# Shaping a minibinder for a Jeotgalibaca cupin

How can a small helical protein grip a surface where acidic side chains lie beside methionines, prolines and histidines? Charged groups need water or polar partners, while nonpolar ones tend to favor burial. This is the problem posed by a site, made mostly of loops, on the cupin type-2 domain-containing protein from Jeotgalibaca.

Target sequence: MSEFVHQEDHFNPISDYSERAIAVYNDDLMAVKVRFNQLTDDRNMHQHMHQQLTYVVRGSFRFYKDDEEIVVKAGDSLLFEPHVRHGCIPLEVNSELFDIFTPMRDEFLDVTKSN

Starting binder, 78 residues: QESPRDKFVRLFAEFVKKNGYKVSPEITYQDAKSIYRQMKKVGADNVPGLKAFHDRYMGKYIDFEPLLAAVRAFDASQ

In silico complex, binder last:
């Protein structure tokens, strides 16, 4: 498990256009930050067993859920059920997400893994 | 020296392939670490707990009885 409070971000690149920082976590949930430092057309569609709550911290995004899409902005939140196919593209440089997973995504502790 | 977690991840991938379950390799490996953590939390002897976990996250893809047998066999080998 992490420290009780997270105050310093350590971003690692996860693609040419994005980077991730691990925030707080325990065995049941994990929070991460994802910052998009470049615009991209890569939706990066993926799926995982983990339920995901996404909060838009800054900027705006086009999110995709299967074949549906929606534009979201800072202050909005999204929920993805287990195994739901999803992805996004930033609409502004330096757009940022705060993602919470349950159960925790153990693979994100291996800094070489993406998604 | 392979850790118990890494051993489980490897054996879980073999289990999925041998039983003909159709999941992508990335889902199999990424999910397997989380499955190991949940299995350790619930405990191999807690069948209702393992069933609830299975039904929530894997019921569309993997049958419970073969999974339960595999989890118990792995746990006994540790």
């Amino acid at each position: 498990m992490s420290e009780f409070v997270h105050q310093e971000d350590h971003f690692n690149p996860i693609s040419d256009y994005s980077e991730r920082a691990i925030a707080v976590y325990n065995d049941d949930l994990m929070a991460v930050k994802v910052r998009f430092n470049q615009l991209t057309d890569d939706r990066n569609m993926h799926q995982h067993m983990h339920q995901q709550l996404t909060y838009v911290v800054r900027g705006s995004f086009r999110f995709y859920k299967d074949d549906e899409e929606i534009v979201v902005k800072a202050g909005d939140s999204l929920l993805f059920e287990p195994h739901v196919r999803h992805g996004c593209i930033p609409l502004e440089v330096n757009s940022e997400l705060f993602d919470i997973f349950t159960p925790m995504r153990d693979e994100f502790l291996d800094v070489t893994k993406s998604n | 020296q392979e850790s118990p977690r890494d051993k489980f991840v490897r054996l879980f991938a073999e289990f999925v392939k041998k039983n003909g379950y159709k999941v992508s390799p990335e889902i199999t490996y990424q999910d397997a670490k989380s499955i190991y953590r949940q299995m350790k939390k619930v405990g191999a002897d807690n069948v209702p707990g393992l069933k609830a976990f299975h039904d929530r996250y894997m019921g569309k893809y993997i049958d419970f009885e073969p999974l339960l047998a595999a989890v118990r066999a792995f746990d006994a080998s540790q």

All structures and effects on binding here are a prediction model's presumably reasonable guesses, not measurements. Each step makes its changes on the baseline, the best design so far, and is compared with it.

## Helices 2 and 3

What does R56Q do in helix 3 of the binder?

Prediction: The modelled interface deteriorates. R56 only grazes target Q51, E81 and P82, yet with glutamine the binder cannot be placed reliably. A loose attraction to acidic E81 may be lost, and the baseline keeps its arginine.

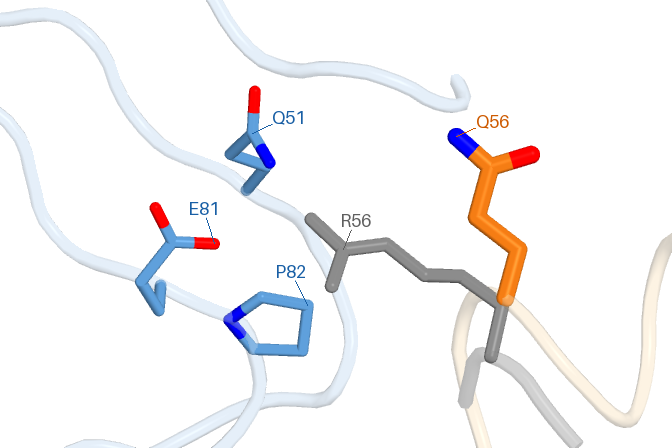
R56Q near target Q51, E81 and P82, with the old side chain in gray, the new in orange and target residues in blue. In every panel, a dashed line is a polar contact in that particular model; some don't hold up in repeat predictions, and the text doesn't count them.

How does I35T, in helix 2, fare?

Prediction: Predicted affinity is lower, so I35 stays. It lightly brushes target M49, and the variant has no dependable binding position. Threonine is also branched, but its hydroxyl may suit this nonpolar neighbor less well.

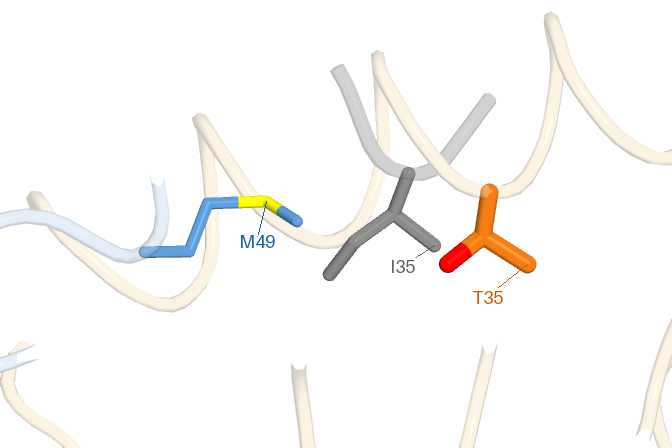
I35T beside target M49.

What follows from R37N, further along helix 2?

Prediction: The change is predicted to destabilize the complex. R37 lies against target D27 and M104 and forms salt bridges with D27 and D106. Short, neutral asparagine probably cannot span these acids, and the binder's placement becomes uncertain.

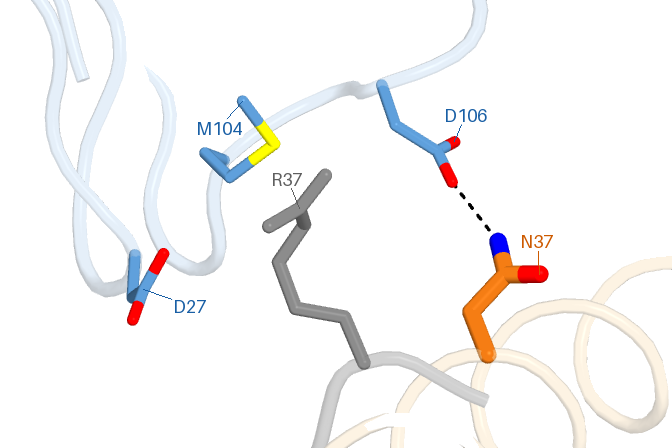
R37N with target D27, M104 and D106.

And what of a nonpolar residue there, R37L?

Prediction: This is predicted to impair binding, and R37 remains. No trustworthy arrangement emerges. Leucine might mimic arginine's hydrocarbon stem against target M104, but it has no charge to offer the aspartates.

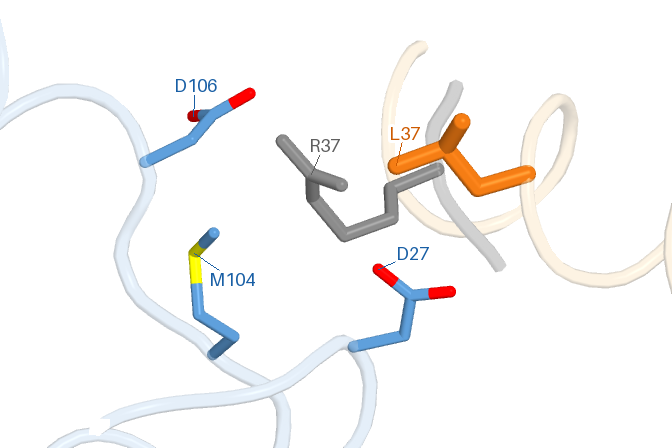
R37L with target D27, M104 and D106.

What happens with D31T, earlier in the same helix?

Prediction: Predicted affinity is higher, and T31 enters the baseline. D31 rests against target M49 and hydrogen-bonds to its backbone, whereas T31 hardly reaches it. Binder Q30 takes over those roles, and binder Y29 gains a hydrogen bond to target D110. Removing a charge beside methionine may outweigh the losses, which include binder R5's salt bridge to target D106 and binder S34's hydrogen bond to target H50.

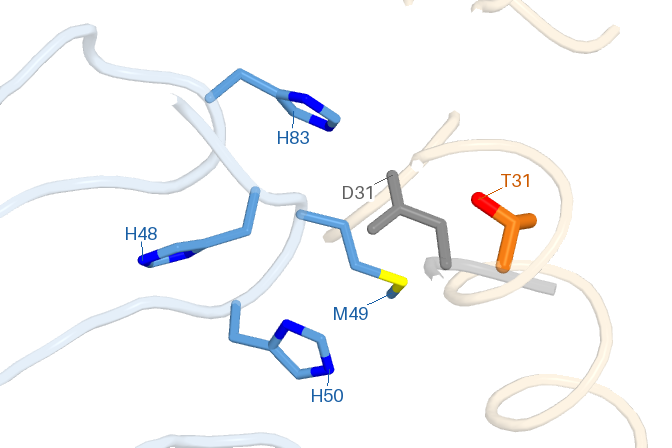
D31T among target H48, M49, H50 and H83.

## The histidine and proline patch and the neighboring acids

Does Y61F, in a binder loop, make a difference?

Prediction: Predicted affinity is about the same, so Y61 stays. Either ring sits against target H83, suggesting that the hydroxyl adds little here.

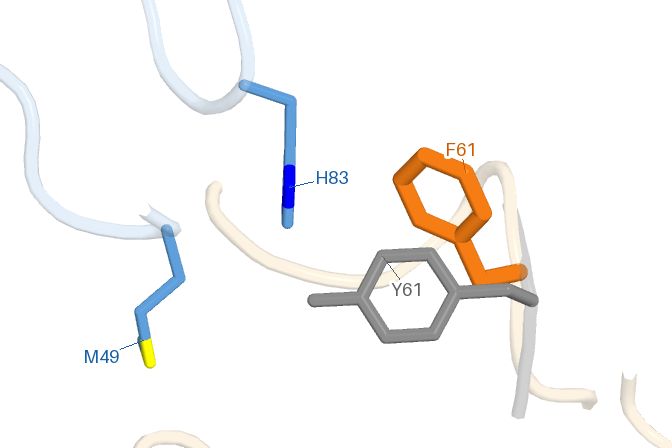
Y61F near target M49 and H83.

Back on helix 2, how does R37Y behave?

Prediction: The modelled interface deteriorates, and the change is dropped. The variant finds no clear seat on the target. Tyrosine is large, but bulk apparently cannot replace salt bridges to target D27 and D106.

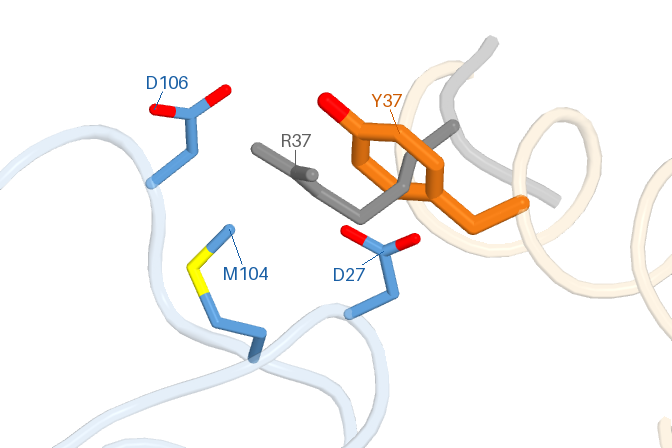
R37Y with target D27, M104 and D106.

What is the effect of Y57E in helix 3?

Prediction: It is predicted to destabilize the complex severely. Y57 nestles among target M49, P82, T102 and P103, with a backbone hydrogen bond to H83. Glutamate leaves the docking unresolved, plausibly because it puts a charge where a ring covered largely nonpolar surface. Y57 is retained.

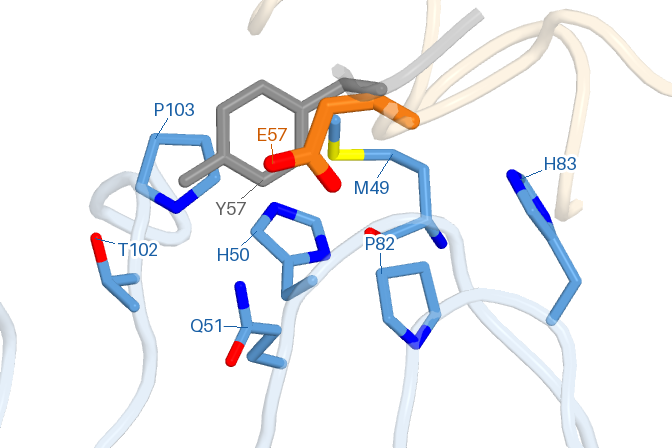
Y57E among target M49, P82, H83, T102 and P103.

What comes of reversing a charge on helix 2 with K33E?

Prediction: The modelled interface improves, and E33 is carried forward. K33's salt bridge to target D110 disappears, and glutamate lies against target D106 despite their like charges. Meanwhile, binder R5 gains a salt bridge to D106, binder R37 loses its own, and binder Y29 shifts its hydrogen bond from D110 to D106. The direct contacts do not explain the gain, though this reshuffling might.

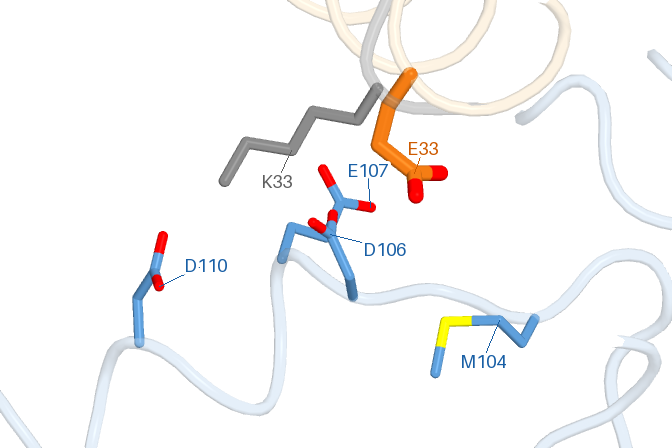
K33E near target M104, D106, E107 and D110.

How does Y61F fare on this baseline?

Prediction: Modelled binding is essentially unchanged, and the baseline stands. The ring still meets target H83, and a new contact between binder I27 and that histidine brings no evident benefit.

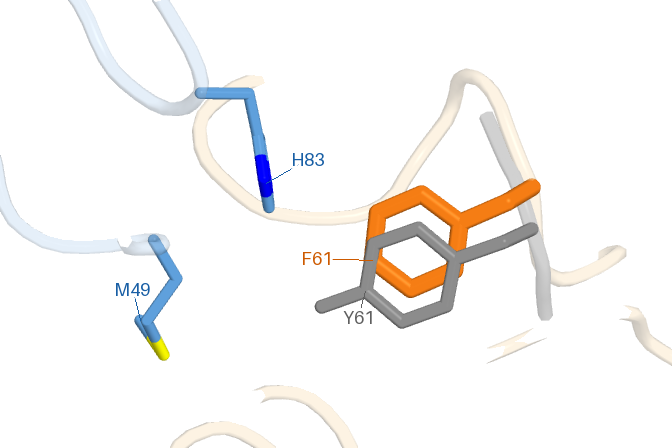
Y61F beside target M49 and H83.

What does the helix 3 pair Y57T/M58K do?

Prediction: Predicted affinity is far lower, and neither change is kept. Threonine removes the ring covering target M49, P82 and P103, while lysine adds charge where binder M58 skimmed M49. No reliable complex results. Losing the ring is a likely cause, but this step cannot separate the two changes.

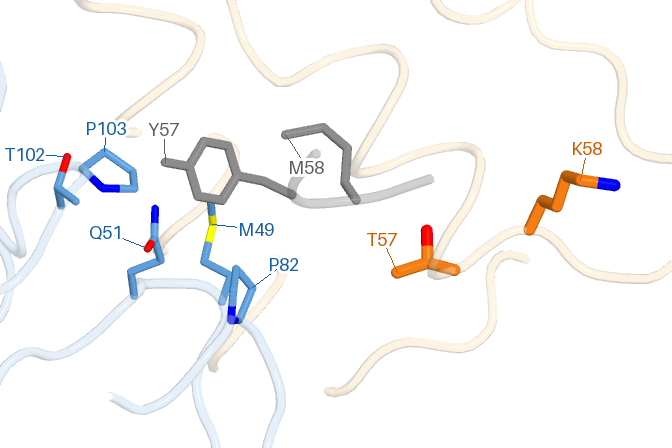
Y57T/M58K laid onto the earlier design's pose, with target M49, P82, T102 and P103.

What about R37K, which exchanges one positive side chain for another?

Prediction: The swap is predicted to impair binding, so arginine stays. Lysine only brushes target D27, M104 and D106 and loses the D27 salt bridge, although binder S34 gains contact with target P103. Taken together, the replacements suggest that arginine's reach and broad guanidinium group matter beyond charge alone.

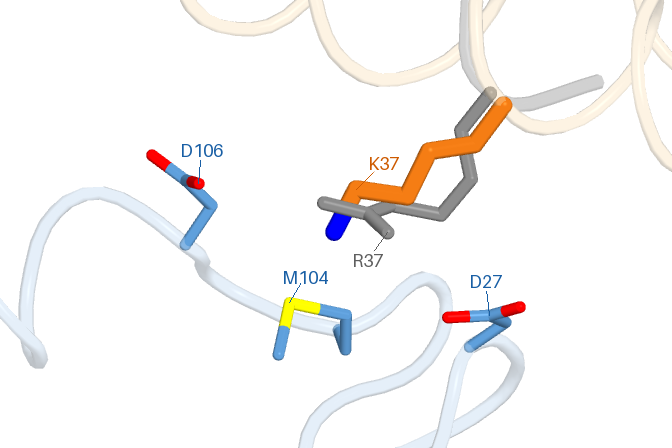
R37K with target D27, M104 and D106.

## Helix 4

How does the design respond to A70F?

Prediction: The modelled interface is about as good as before, and A70 remains. Neither side chain makes lasting contact with the target, so the added ring presumably has nothing to grip.

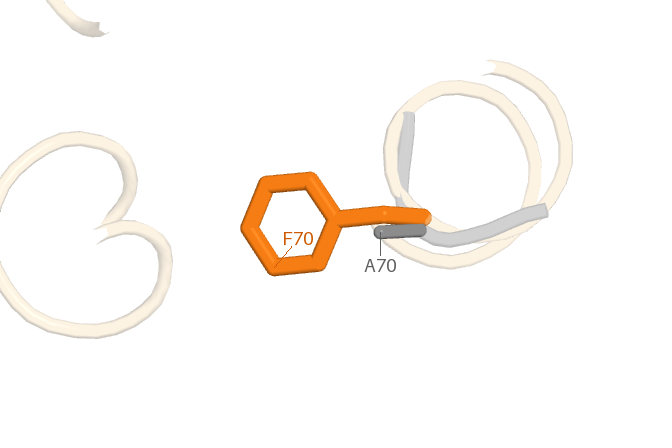
A70F, with no target residue close enough to be drawn.

## Around target M49, H83 and D106

What does T31F bring to helix 2?

Prediction: It is predicted to stabilize the complex and joins the baseline. Where threonine scarcely met target M49, phenylalanine presses against both M49 and H83, probably filling spare space. Binder Y61 also gains hydrogen bonds to target Q47 and H83, and binder R37 bonds to the backbone of target M104.

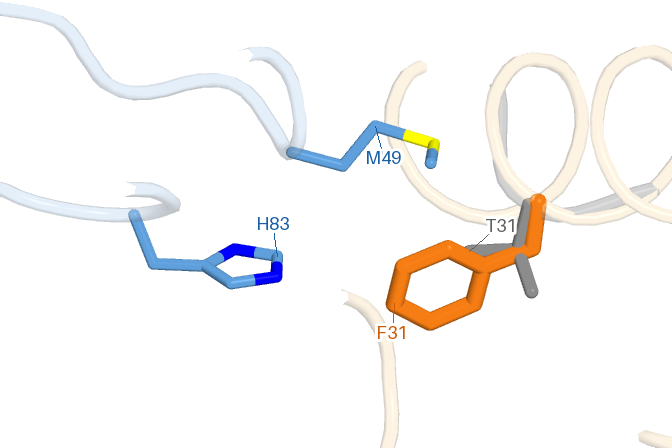
T31F beside target M49 and H83.

In the binder loop, what follows from Y61D?

Prediction: The modelled interface deteriorates sharply, and the change is discarded. Y61 leans on target H83 and hydrogen-bonds to it and Q47, while the variant has no convincing placement. Short, charged aspartate probably cannot stand in for the ring.

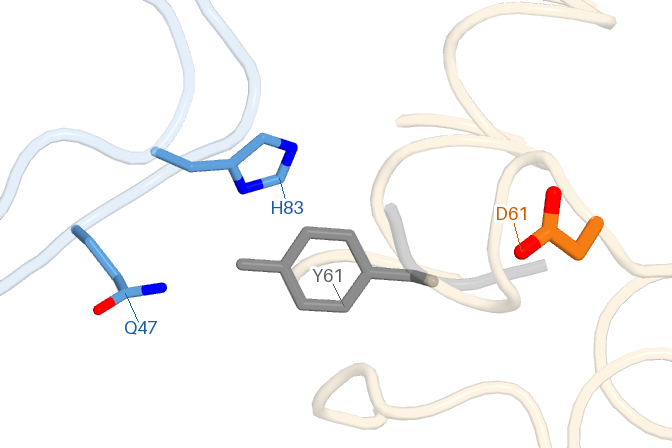
Y61D laid onto the earlier design's pose, with target Q47 and H83.

How does Y29H/Q30N, in helix 2, turn out?

Prediction: The pair is predicted to impair binding greatly and is not adopted. H29 keeps the hydrogen bond to target D106 but loses tyrosine's packing against D106 and E107. N30 still touches target M49 and H50 and bonds to E107, but loses the M49 backbone bond and packing against H48 and E107. Smaller side chains seem to fit less snugly, though neither change can be blamed alone.

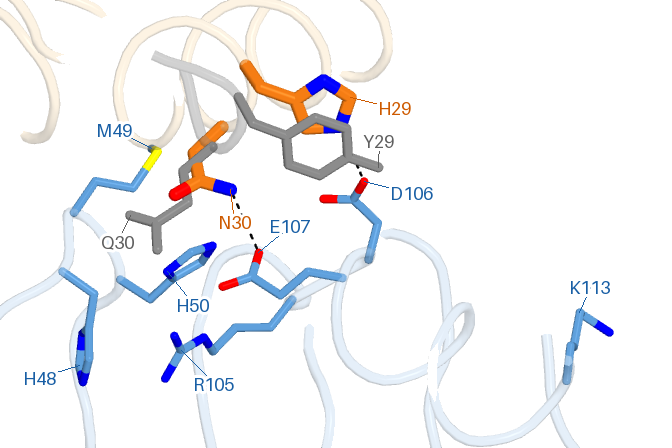
Y29H/Q30N among target H48, M49, H50, D106 and E107.

What happens in helix 3 with Y57V?

Prediction: Predicted affinity is much lower, so Y57 stays. The binder no longer settles into a credible position. Valine is nonpolar but probably too small to cover target M49, P82, T102 and P103, which fits the outcomes of the other variants lacking this ring.

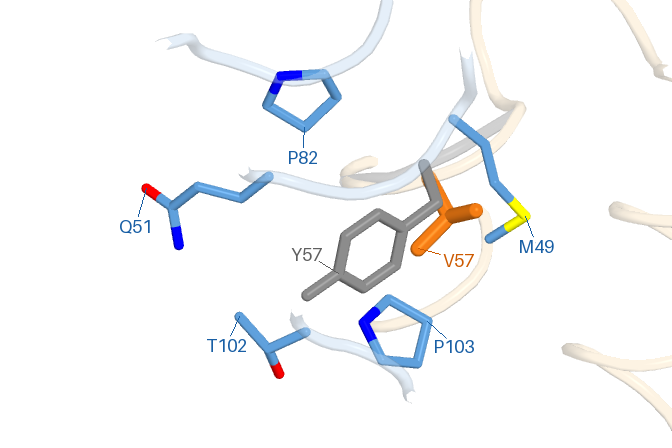
Y57V laid onto the earlier design's pose, with target M49, P82, T102 and P103.

What results from E33L/Y61F, in helix 2 and the loop?

Prediction: Together they are predicted to improve binding, and both enter the baseline. L33 lies against target D106 and E107 without glutamate's repulsion, while F61 keeps the ring contact with target H83 but gives up tyrosine's hydrogen bonds. Binder R37 trades its backbone bond to target M104 for salt bridges with D27 and D106. Binder R5 switches from target D106 to D110, and binder Y29 loses its bond to D106. Leucine is the likelier contributor, but Y61F was neutral only on earlier baselines, so the credit is uncertain.

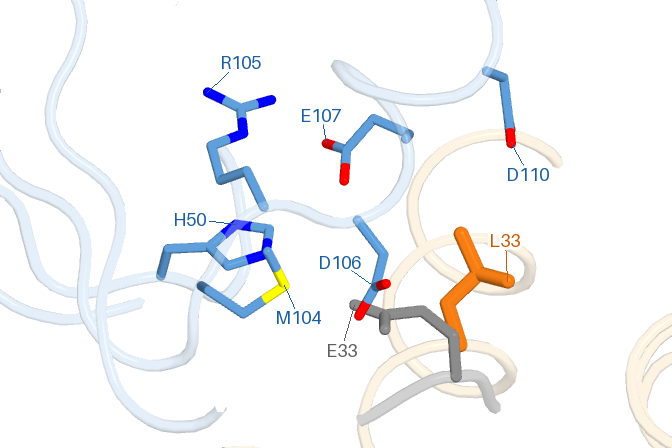
E33L near target M104, D106, E107 and D110.

How does F53L, in helix 3, compare?

Prediction: Predicted affinity holds roughly level, and F53 stays. Its ring contacts target M49 and P103, whereas leucine merely grazes P103. Binder F31 and S34 also lose some packing. New contacts may compensate, including a salt bridge from binder K41 to target D27.

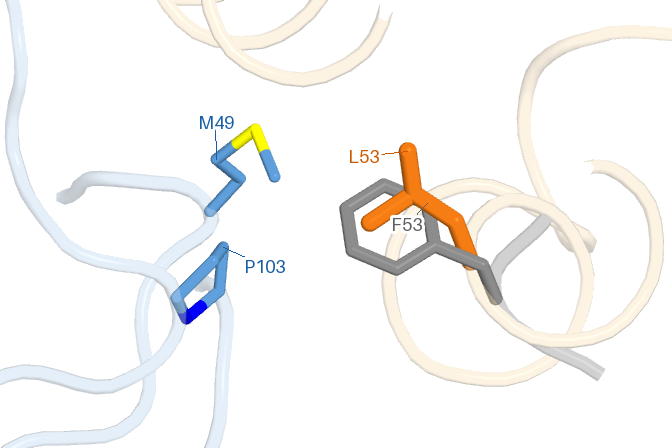
F53L beside target M49 and P103.

## The whole interface

The best design carries D31F/K33L/Y61F relative to the start. Its predicted affinity is far higher, and its interface is modelled with confidence.

Final sequence: QESPRDKFVRLFAEFVKKNGYKVSPEITYQFALSIYRQMKKVGADNVPGLKAFHDRYMGKFIDFEPLLAAVRAFDASQ

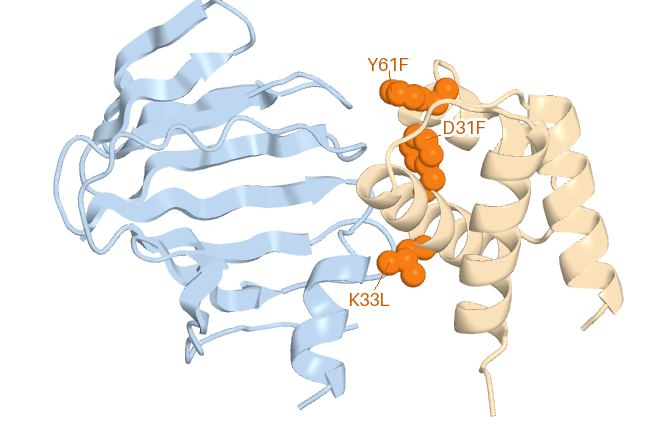
The final complex, with the target in pale blue, the binder in pale orange and side chains that differ from the start as orange spheres.

The predictions favor aromatic rings over the target's M49, P82, H83 and P103 patch: tyrosine at binder position 57, phenylalanine at 31, and either at 61. Binder position 53 tolerates leucine as well as phenylalanine.

Facing the target's acids, they favor arginine at binder position 37, reaching target D27 and D106, and leucine at 33, at least alongside F61. Binder Y29 and Q30 are best kept as a pair, spanning target H48 through H50 and E107.

They disfavor small or charged replacements for the rings at 57 and 61, shrinking 29 and 30 together, and every tested substitute for R37, even lysine. Despite their light contacts, binder I35 and R56 are also preferred to threonine and glutamine, respectively.